Nanobody design against an alphaproteobacterial tetratricopeptide repeat protein

The target is a tetratricopeptide repeat protein from Alphaproteobacteria.

Target sequence: MIKHKSEPIISHNSWDALMVLAFFLIDAQRVEKALSILKGMHHINDQDEQVHKLLAYGHFQNGDAAQCLSHIDQFYKLIDDKQAIDGLEILRARALALQGDLQKAQDILERINKG

Starting nanobody, numbered sequentially along the chain: QVQLQESGGGLVQAGGSLTLSCAVSGLNLLGSIMGWFRQAPGKEREFVAAIVVLFGDTYYTDSVKGRFTISRDNAKNTVFLQMNSLKPEDTAVYYCAARNSLSTRYLRRAGGYDYWGQGTQVTVSS

Predicted complex (target, then binder):
Amino acid sequence: MIKHKSEPIISHNSWDALMVLAFFLIDAQRVEKALSILKGMHHINDQDEQVHKLLAYGHFQNGDAAQCLSHIDQFYKLIDDKQAIDGLEILRARALALQGDLQKAQDILERINKG
Amino acid sequence: QVQLQESGGGLVQAGGSLTLSCAVSGLNLLGSIMGWFRQAPGKEREFVAAIVVLFGDTYYTDSVKGRFTISRDNAKNTVFLQMNSLKPEDTAVYYCAARNSLSTRYLRRAGGYDYWGQGTQVTVSS
Repeated sequence: MIKHKSEPIISHNSWDALMVLAFFLIDAQRVEKALSILKGMHHINDQDEQVHKLLAYGHFQNGDAAQCLSHIDQFYKLIDDKQAIDGLEILRARALALQGDLQKAQDILERINKG
Repeated sequence: QVQLQESGGGLVQAGGSLTLSCAVSGLNLLGSIMGWFRQAPGKEREFVAAIVVLFGDTYYTDSVKGRFTISRDNAKNTVFLQMNSLKPEDTAVYYCAARNSLSTRYLRRAGGYDYWGQGTQVTVSS
């Protein structure tokens, strides 16, 4: 068995640069490329909450509401600060609506508006 | 070299408003979490607000929710703190801080930030 030293395979700066790249690929509607990058990152380190957030957006754009919702849940499990994030809750509502769960989607949007 | 320069502090009556600015050089904000901290006389530096610049996600200490808004202007590489409904308890030196990471794990802790401004005084009179 080969034991790696403490040095990371991907530097901190490169890791963040890949997230920025994936964000703009999603924005440019190149979701398949964004998901390919993000899934590779997730395979290396599955404990990065921002990678889960990007996976949620990418899967939603690709029409996969179930995967979107799963990654949203993982984001909240990983953060120390358990506050709701408005943009992510709006995404949750959109994914729920895509699944036909319109009442849960509306409940979320009402909570954000009263917030 | 990373430099953070706060501006916009001053004296204001209770109920008034101020906007603090933090001009950033030497750092790309898109890869950063930007924060505001404050320190009142005789107290520890405390978290006020933060923004994950890439996503625009914002975080606030409870005592400022609904009154303060953190925002950014990526073209100017600048972060703002709009402070409304100011109270005497908001009197402090306000510090801009930068965390060169997108991870939210330590965003409420001063020790989680790599770069600091010199601070700007905000004084709220009753």

All structures and effects on binding described here are predicted by computation, and none has been measured.

The first variant, S101L in CDR3, is expected to hurt binding badly. In the starting design, which is the initial baseline, Ser101 only grazes the target's His12 and Asp16. With leucine there, the nanobody can no longer be placed reliably on the target. A greasy side chain may be a poor match for these polar neighbours.

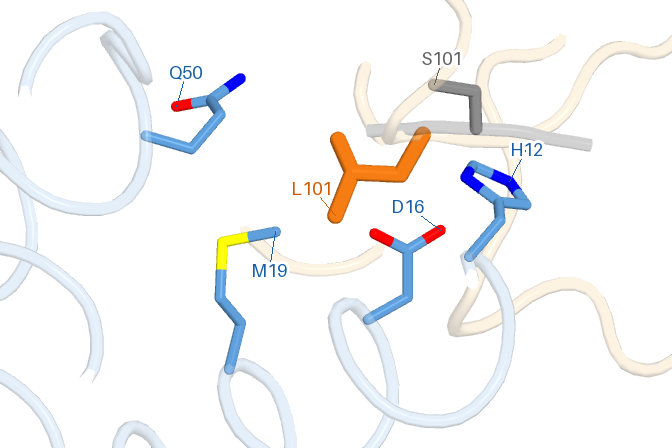
S101L laid onto the baseline pose near target His12 and Asp16, with the old side chain gray, the new one orange and target residues blue. Here and below, any dashes link polar atoms that lie close in one sampled model; the description keeps to bonds found in a majority of the models.

Next door, L102Y is also expected to hurt a great deal. Leu102 rests against target Asp16 and Met19 while its backbone hydrogen-bonds to Gln50, and the tyrosine variant has no dependable binding mode. The space that holds leucine may not accept a longer, rigid ring.

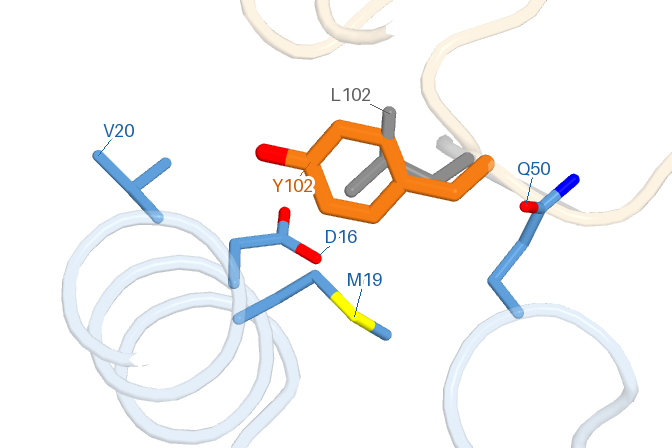
L102Y beside target Asp16, Met19, Val20 and Gln50.

In CDR2, L54A is expected to hurt. The binder's Leu54 lies against Val20 and Phe23 on a target helix, which alanine scarcely reaches. Binder Leu30 also loses target Phe24, and binder Phe55 loses target Lys53 and Leu54. New polar contacts from CDR3 to target Gln47 and Glu49 do not compensate, suggesting that the leucine supports a wider hydrophobic patch.

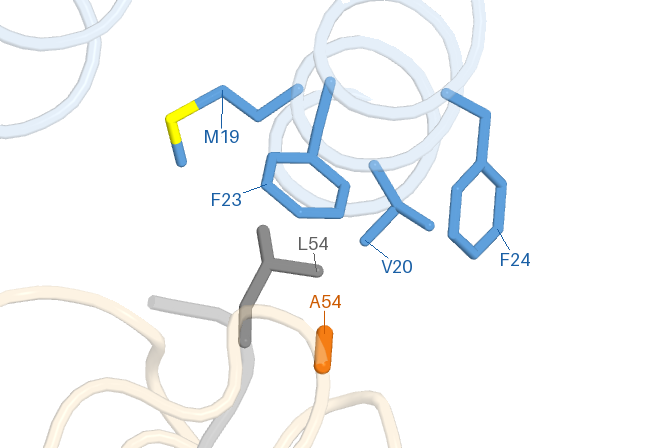
L54A with target Met19, Val20, Phe23 and Phe24.

Combining F55I and T58D in CDR2 with L102Q and S103M in CDR3 is expected to hurt severely. In the baseline, Phe55 nestles among target Phe23, Gln50, Lys53 and Leu54, the Thr58 backbone bonds to target Gln83, and Ser103 brushes target Glu49. The variant yields no trustworthy complex. Removing the aromatic ring while making Leu102 polar could undermine the packing, but no single substitution can be blamed.

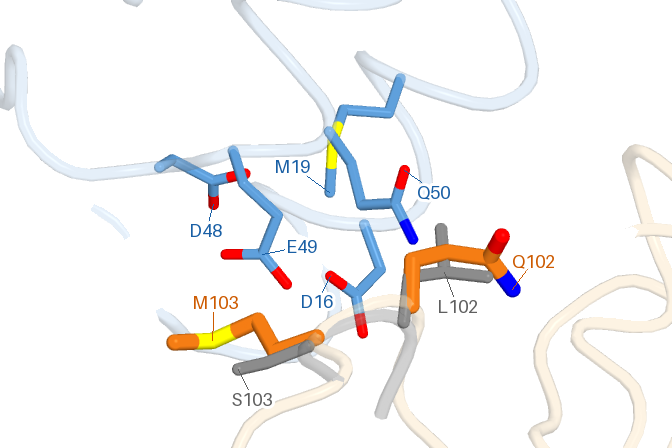
L102Q and S103M laid onto the baseline pose near target Asp16, Met19, Glu49 and Gln50.

A variant carrying L54F, F55T, T104K and L107Y is likewise expected to hurt greatly. It replaces both the leucine and the phenylalanine of CDR2, along with CDR3's Thr104, which hydrogen-bonds to target Glu49, and Leu107, which has no lasting partner. Its position on the target is uncertain. Disruption of the hydrophobic patch is plausible, though this variant cannot separate the effects.

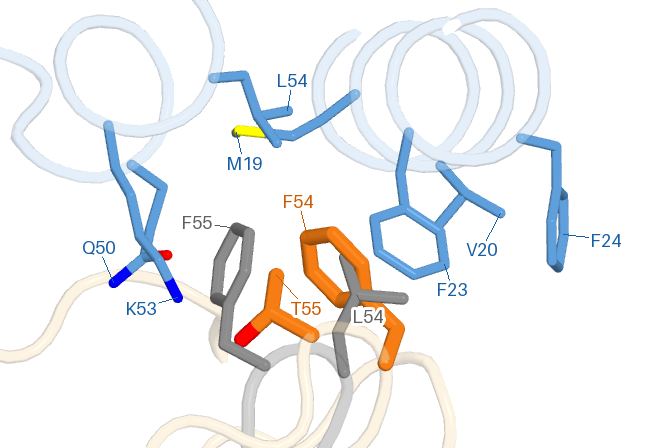
F55T and L54F among target Val20, Phe23, Phe24, Gln50, Lys53 and Leu54.

On its own, F55Y is expected to hurt sharply. It adds only a hydroxyl to the ring seated among target Phe23, Gln50, Lys53 and Leu54, yet no convincing bound arrangement remains. The site may be too snug for the extra atom, or may bury the hydroxyl without a hydrogen-bond partner.

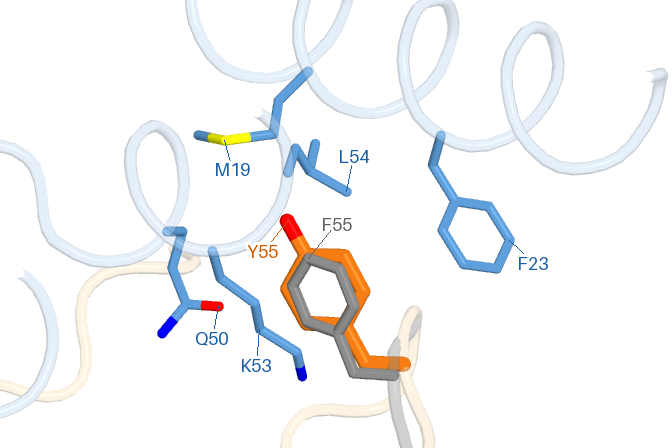
F55Y surrounded by target Met19, Phe23, Gln50, Lys53 and Leu54.

The single CDR3 substitution L107Y is expected to hurt. Where leucine has no persistent contact, tyrosine leans on target Asp81 and hydrogen-bonds to it. The binder's Tyr59, however, loses its own contact with Asp81, so the new interaction may come at the expense of a more useful one.

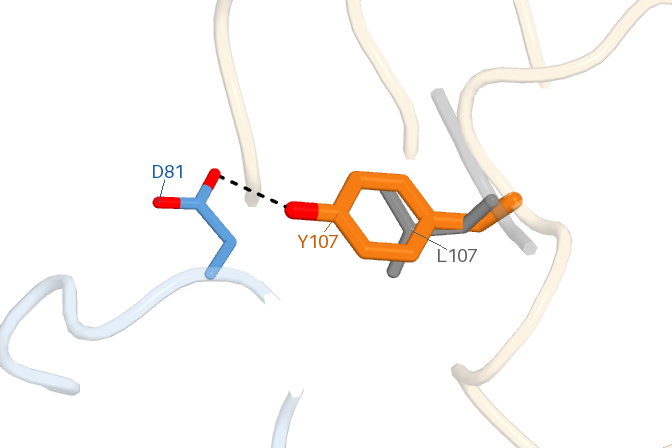
L107Y next to target Asp81.

Little change is expected from V52L in CDR2, and it is not kept. Valine skims target Gln50, and leucine skims both Gln50 and Lys53. Elsewhere, binder Leu54 gains target Phe24 while binder Tyr59 loses target Asp81. The added bulk seems to shuffle contacts without making a firm one of its own.

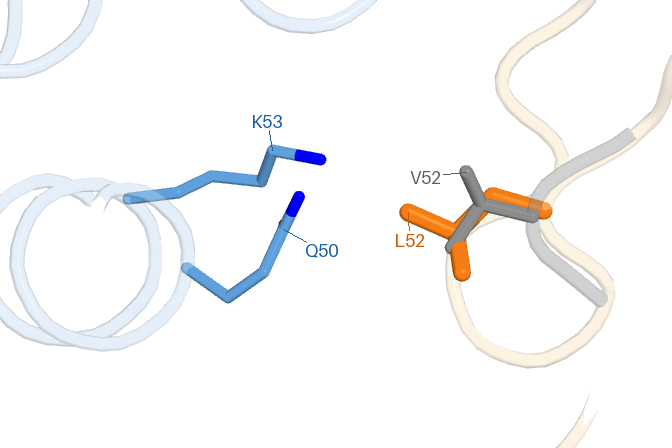
V52L near target Gln50 and Lys53.

Back in CDR3, L102P is expected to hurt. Proline keeps leucine's packing with target Asp16 and Met19 and its backbone hydrogen bond to Gln50, so the contacts do not explain the loss. Its ring might restrict the loop or fill the space less well.

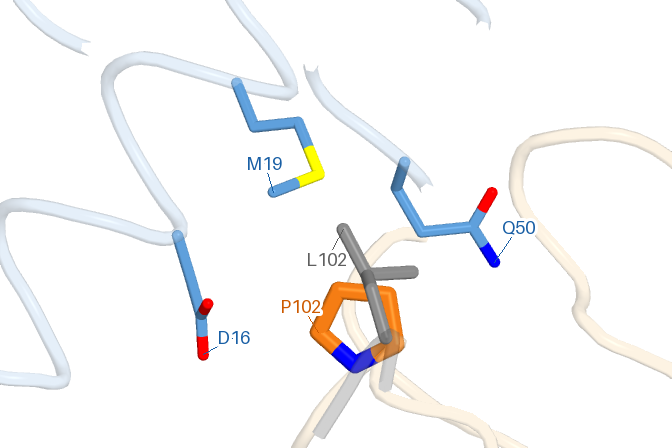
L102P against target Asp16, Met19 and Gln50.

The CDR2 substitution L54R is expected to hurt heavily. Leucine offers a nonpolar surface to target Val20 and Phe23, whereas the arginine variant finds no well-defined position on the target. A likely reason is the cost of stripping water from a charged group on a hydrophobic patch.

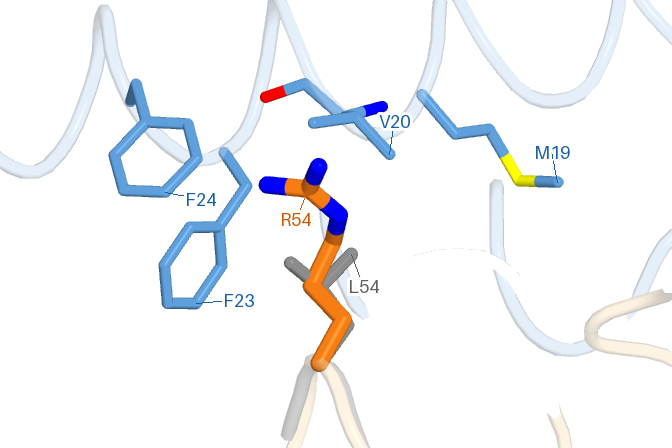
L54R laid onto the baseline pose by target Met19, Val20, Phe23 and Phe24.

Together, R99K, N100K, S101T and T104V in CDR3 are expected to leave binding about the same, so the baseline stands. Position 99 has no regular partner either way, Lys100 loses asparagine's backbone bond to target His12, and Thr101 only grazes target Asp16. Val104 trades threonine's side-chain hydrogen bond for packing against target Glu49 and Ile79, keeping the backbone bond to Glu49. Binder Leu54, Ser103 and Arg105 gain contacts with target Phe24, Glu49 and Gln47, respectively. Gains and losses may simply cancel.

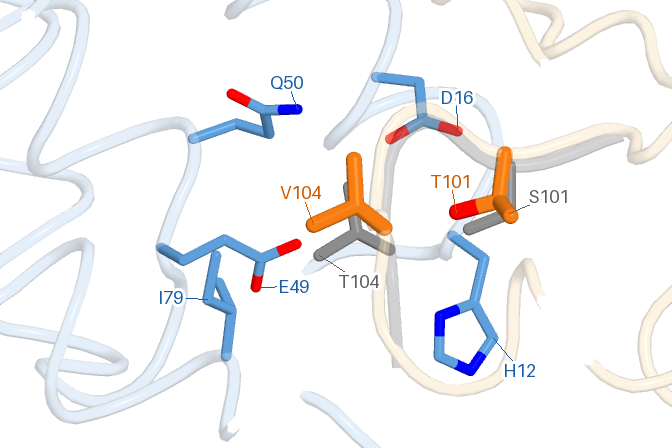
T104V and S101T with target His12, Asp16, Glu49 and Ile79.

Taken alone, L54F in CDR2 is expected to hurt badly. Phenylalanine is hydrophobic like the leucine that meets target Val20 and Phe23, but the variant gives no reliable complex. Since alanine and arginine also fare worse, this position appears to depend on size and shape as well as nonpolar character.

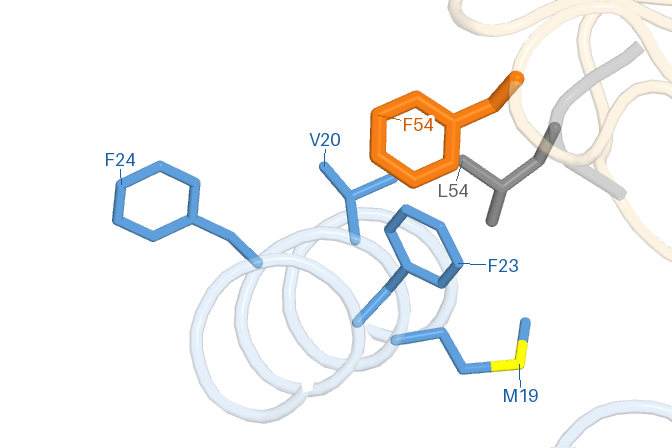
L54F facing target Met19, Val20, Phe23 and Phe24.

In CDR3, S101R is expected to help, and it becomes the baseline. Arginine lies against target His12, which serine hardly touches. The binder's Asn100 gives up its backbone bond to His12, but the Leu102 backbone gains one to target Asp16, and Ser103 bonds to target Glu49. Given the poor result with leucine and the apparent tolerance of threonine, the site seems to prefer a polar residue, with arginine adding reach.

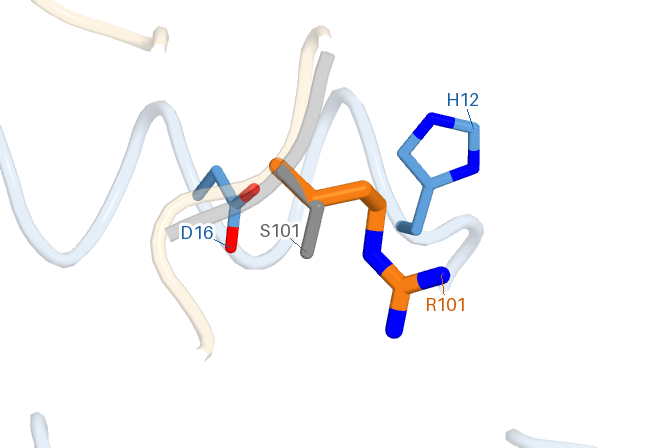
S101R beside target His12 and Asp16.

Further along the loop, Y106G is expected to help too, and is carried forward with Arg101. Tyrosine makes only glancing contact with target Asp80, while glycine hydrogen-bonds to it through the backbone. Dropping a bulky, little-used side chain may let the loop settle more comfortably.

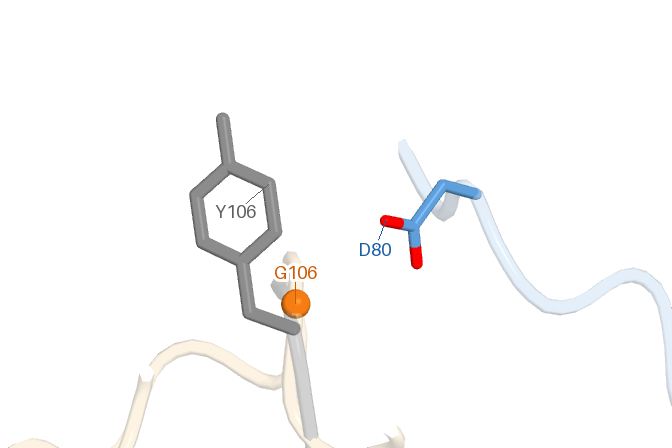
Y106G near target Asp80.

Adding R99K, T104V, R105K and G111D, all in CDR3, is expected to help further, and all are kept. Val104 again replaces a side-chain hydrogen bond with packing against target Glu49 and Ile79. Arg105 bonds to the backbone of target Leu78 in the baseline, whereas Lys105 bonds to the backbone of Gln47 and lies against Glu49 in a salt bridge. Positions 99 and 111 have no stable target contact before or after.

Elsewhere in this variant, Arg101 gains packing and a salt bridge with target Asp16, and the backbone of framework Tyr60 bonds to target Gln83, while Gly106 loses its bond to target Asp80. Better charge pairing may explain the gain, but no substitution is isolated, and R99K and T104V also belong to the earlier neutral combination.

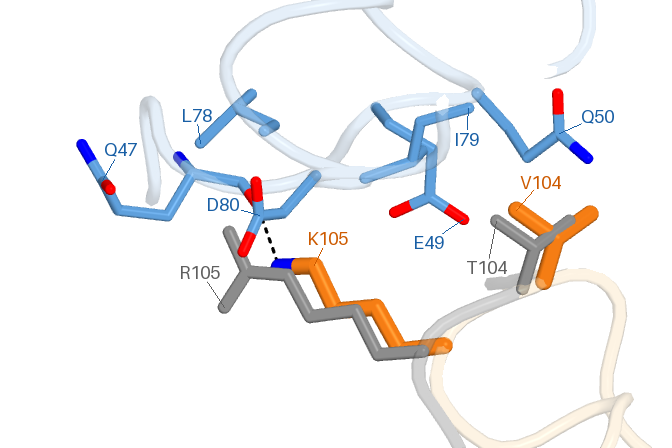
T104V and R105K among target Gln47, Glu49, Leu78, Ile79 and Asp80.

This last variant is the best overall. It carries R99K, S101R, T104V, R105K, Y106G and G111D, which together are expected to help greatly relative to the starting nanobody, and its interface is predicted with confidence.

Final sequence: QVQLQESGGGLVQAGGSLTLSCAVSGLNLLGSIMGWFRQAPGKEREFVAAIVVLFGDTYYTDSVKGRFTISRDNAKNTVFLQMNSLKPEDTAVYYCAAKNRLSVKGLRRADGYDYWGQGTQVTVSS

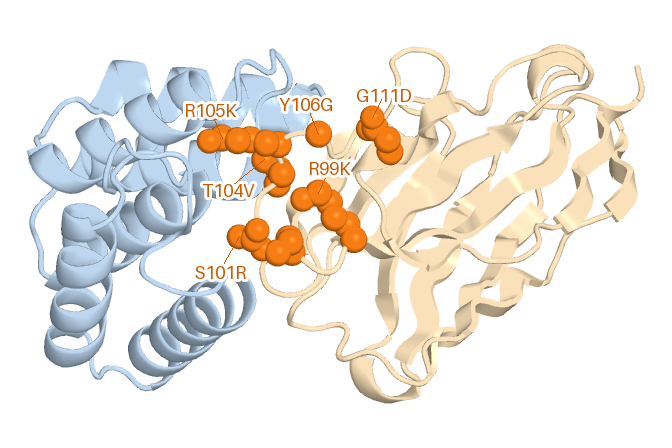
The whole final complex, with the target pale blue, the binder pale orange and side chains that differ from the start as orange spheres.

Against this target, the predictions favor a closely fitted hydrophobic core: binder Leu54 on target Val20, Phe23 and Phe24, binder Phe55 among target Phe23, Gln50, Lys53 and Leu54, and binder Leu102 on target Asp16 and Met19. Around it they favor a CDR3 that complements the target's acidic residues, with Arg101 at target His12 and Asp16, a flexible Gly106 and, as part of a group, Val104 and Lys105 at target Glu49. The salt bridges from binder Asp57 to target Lys53 and from binder Arg108 to target Asp81 appear in both the starting and final designs, though no variant tests them.

The predictions disfavor every replacement tried at binder positions 54, 55 and 102, even the conservative L54F and F55Y, along with leucine at 101 and tyrosine at 107. They point toward keeping the hydrophobic core intact and seeking gains in the CDR3 residues around Leu102.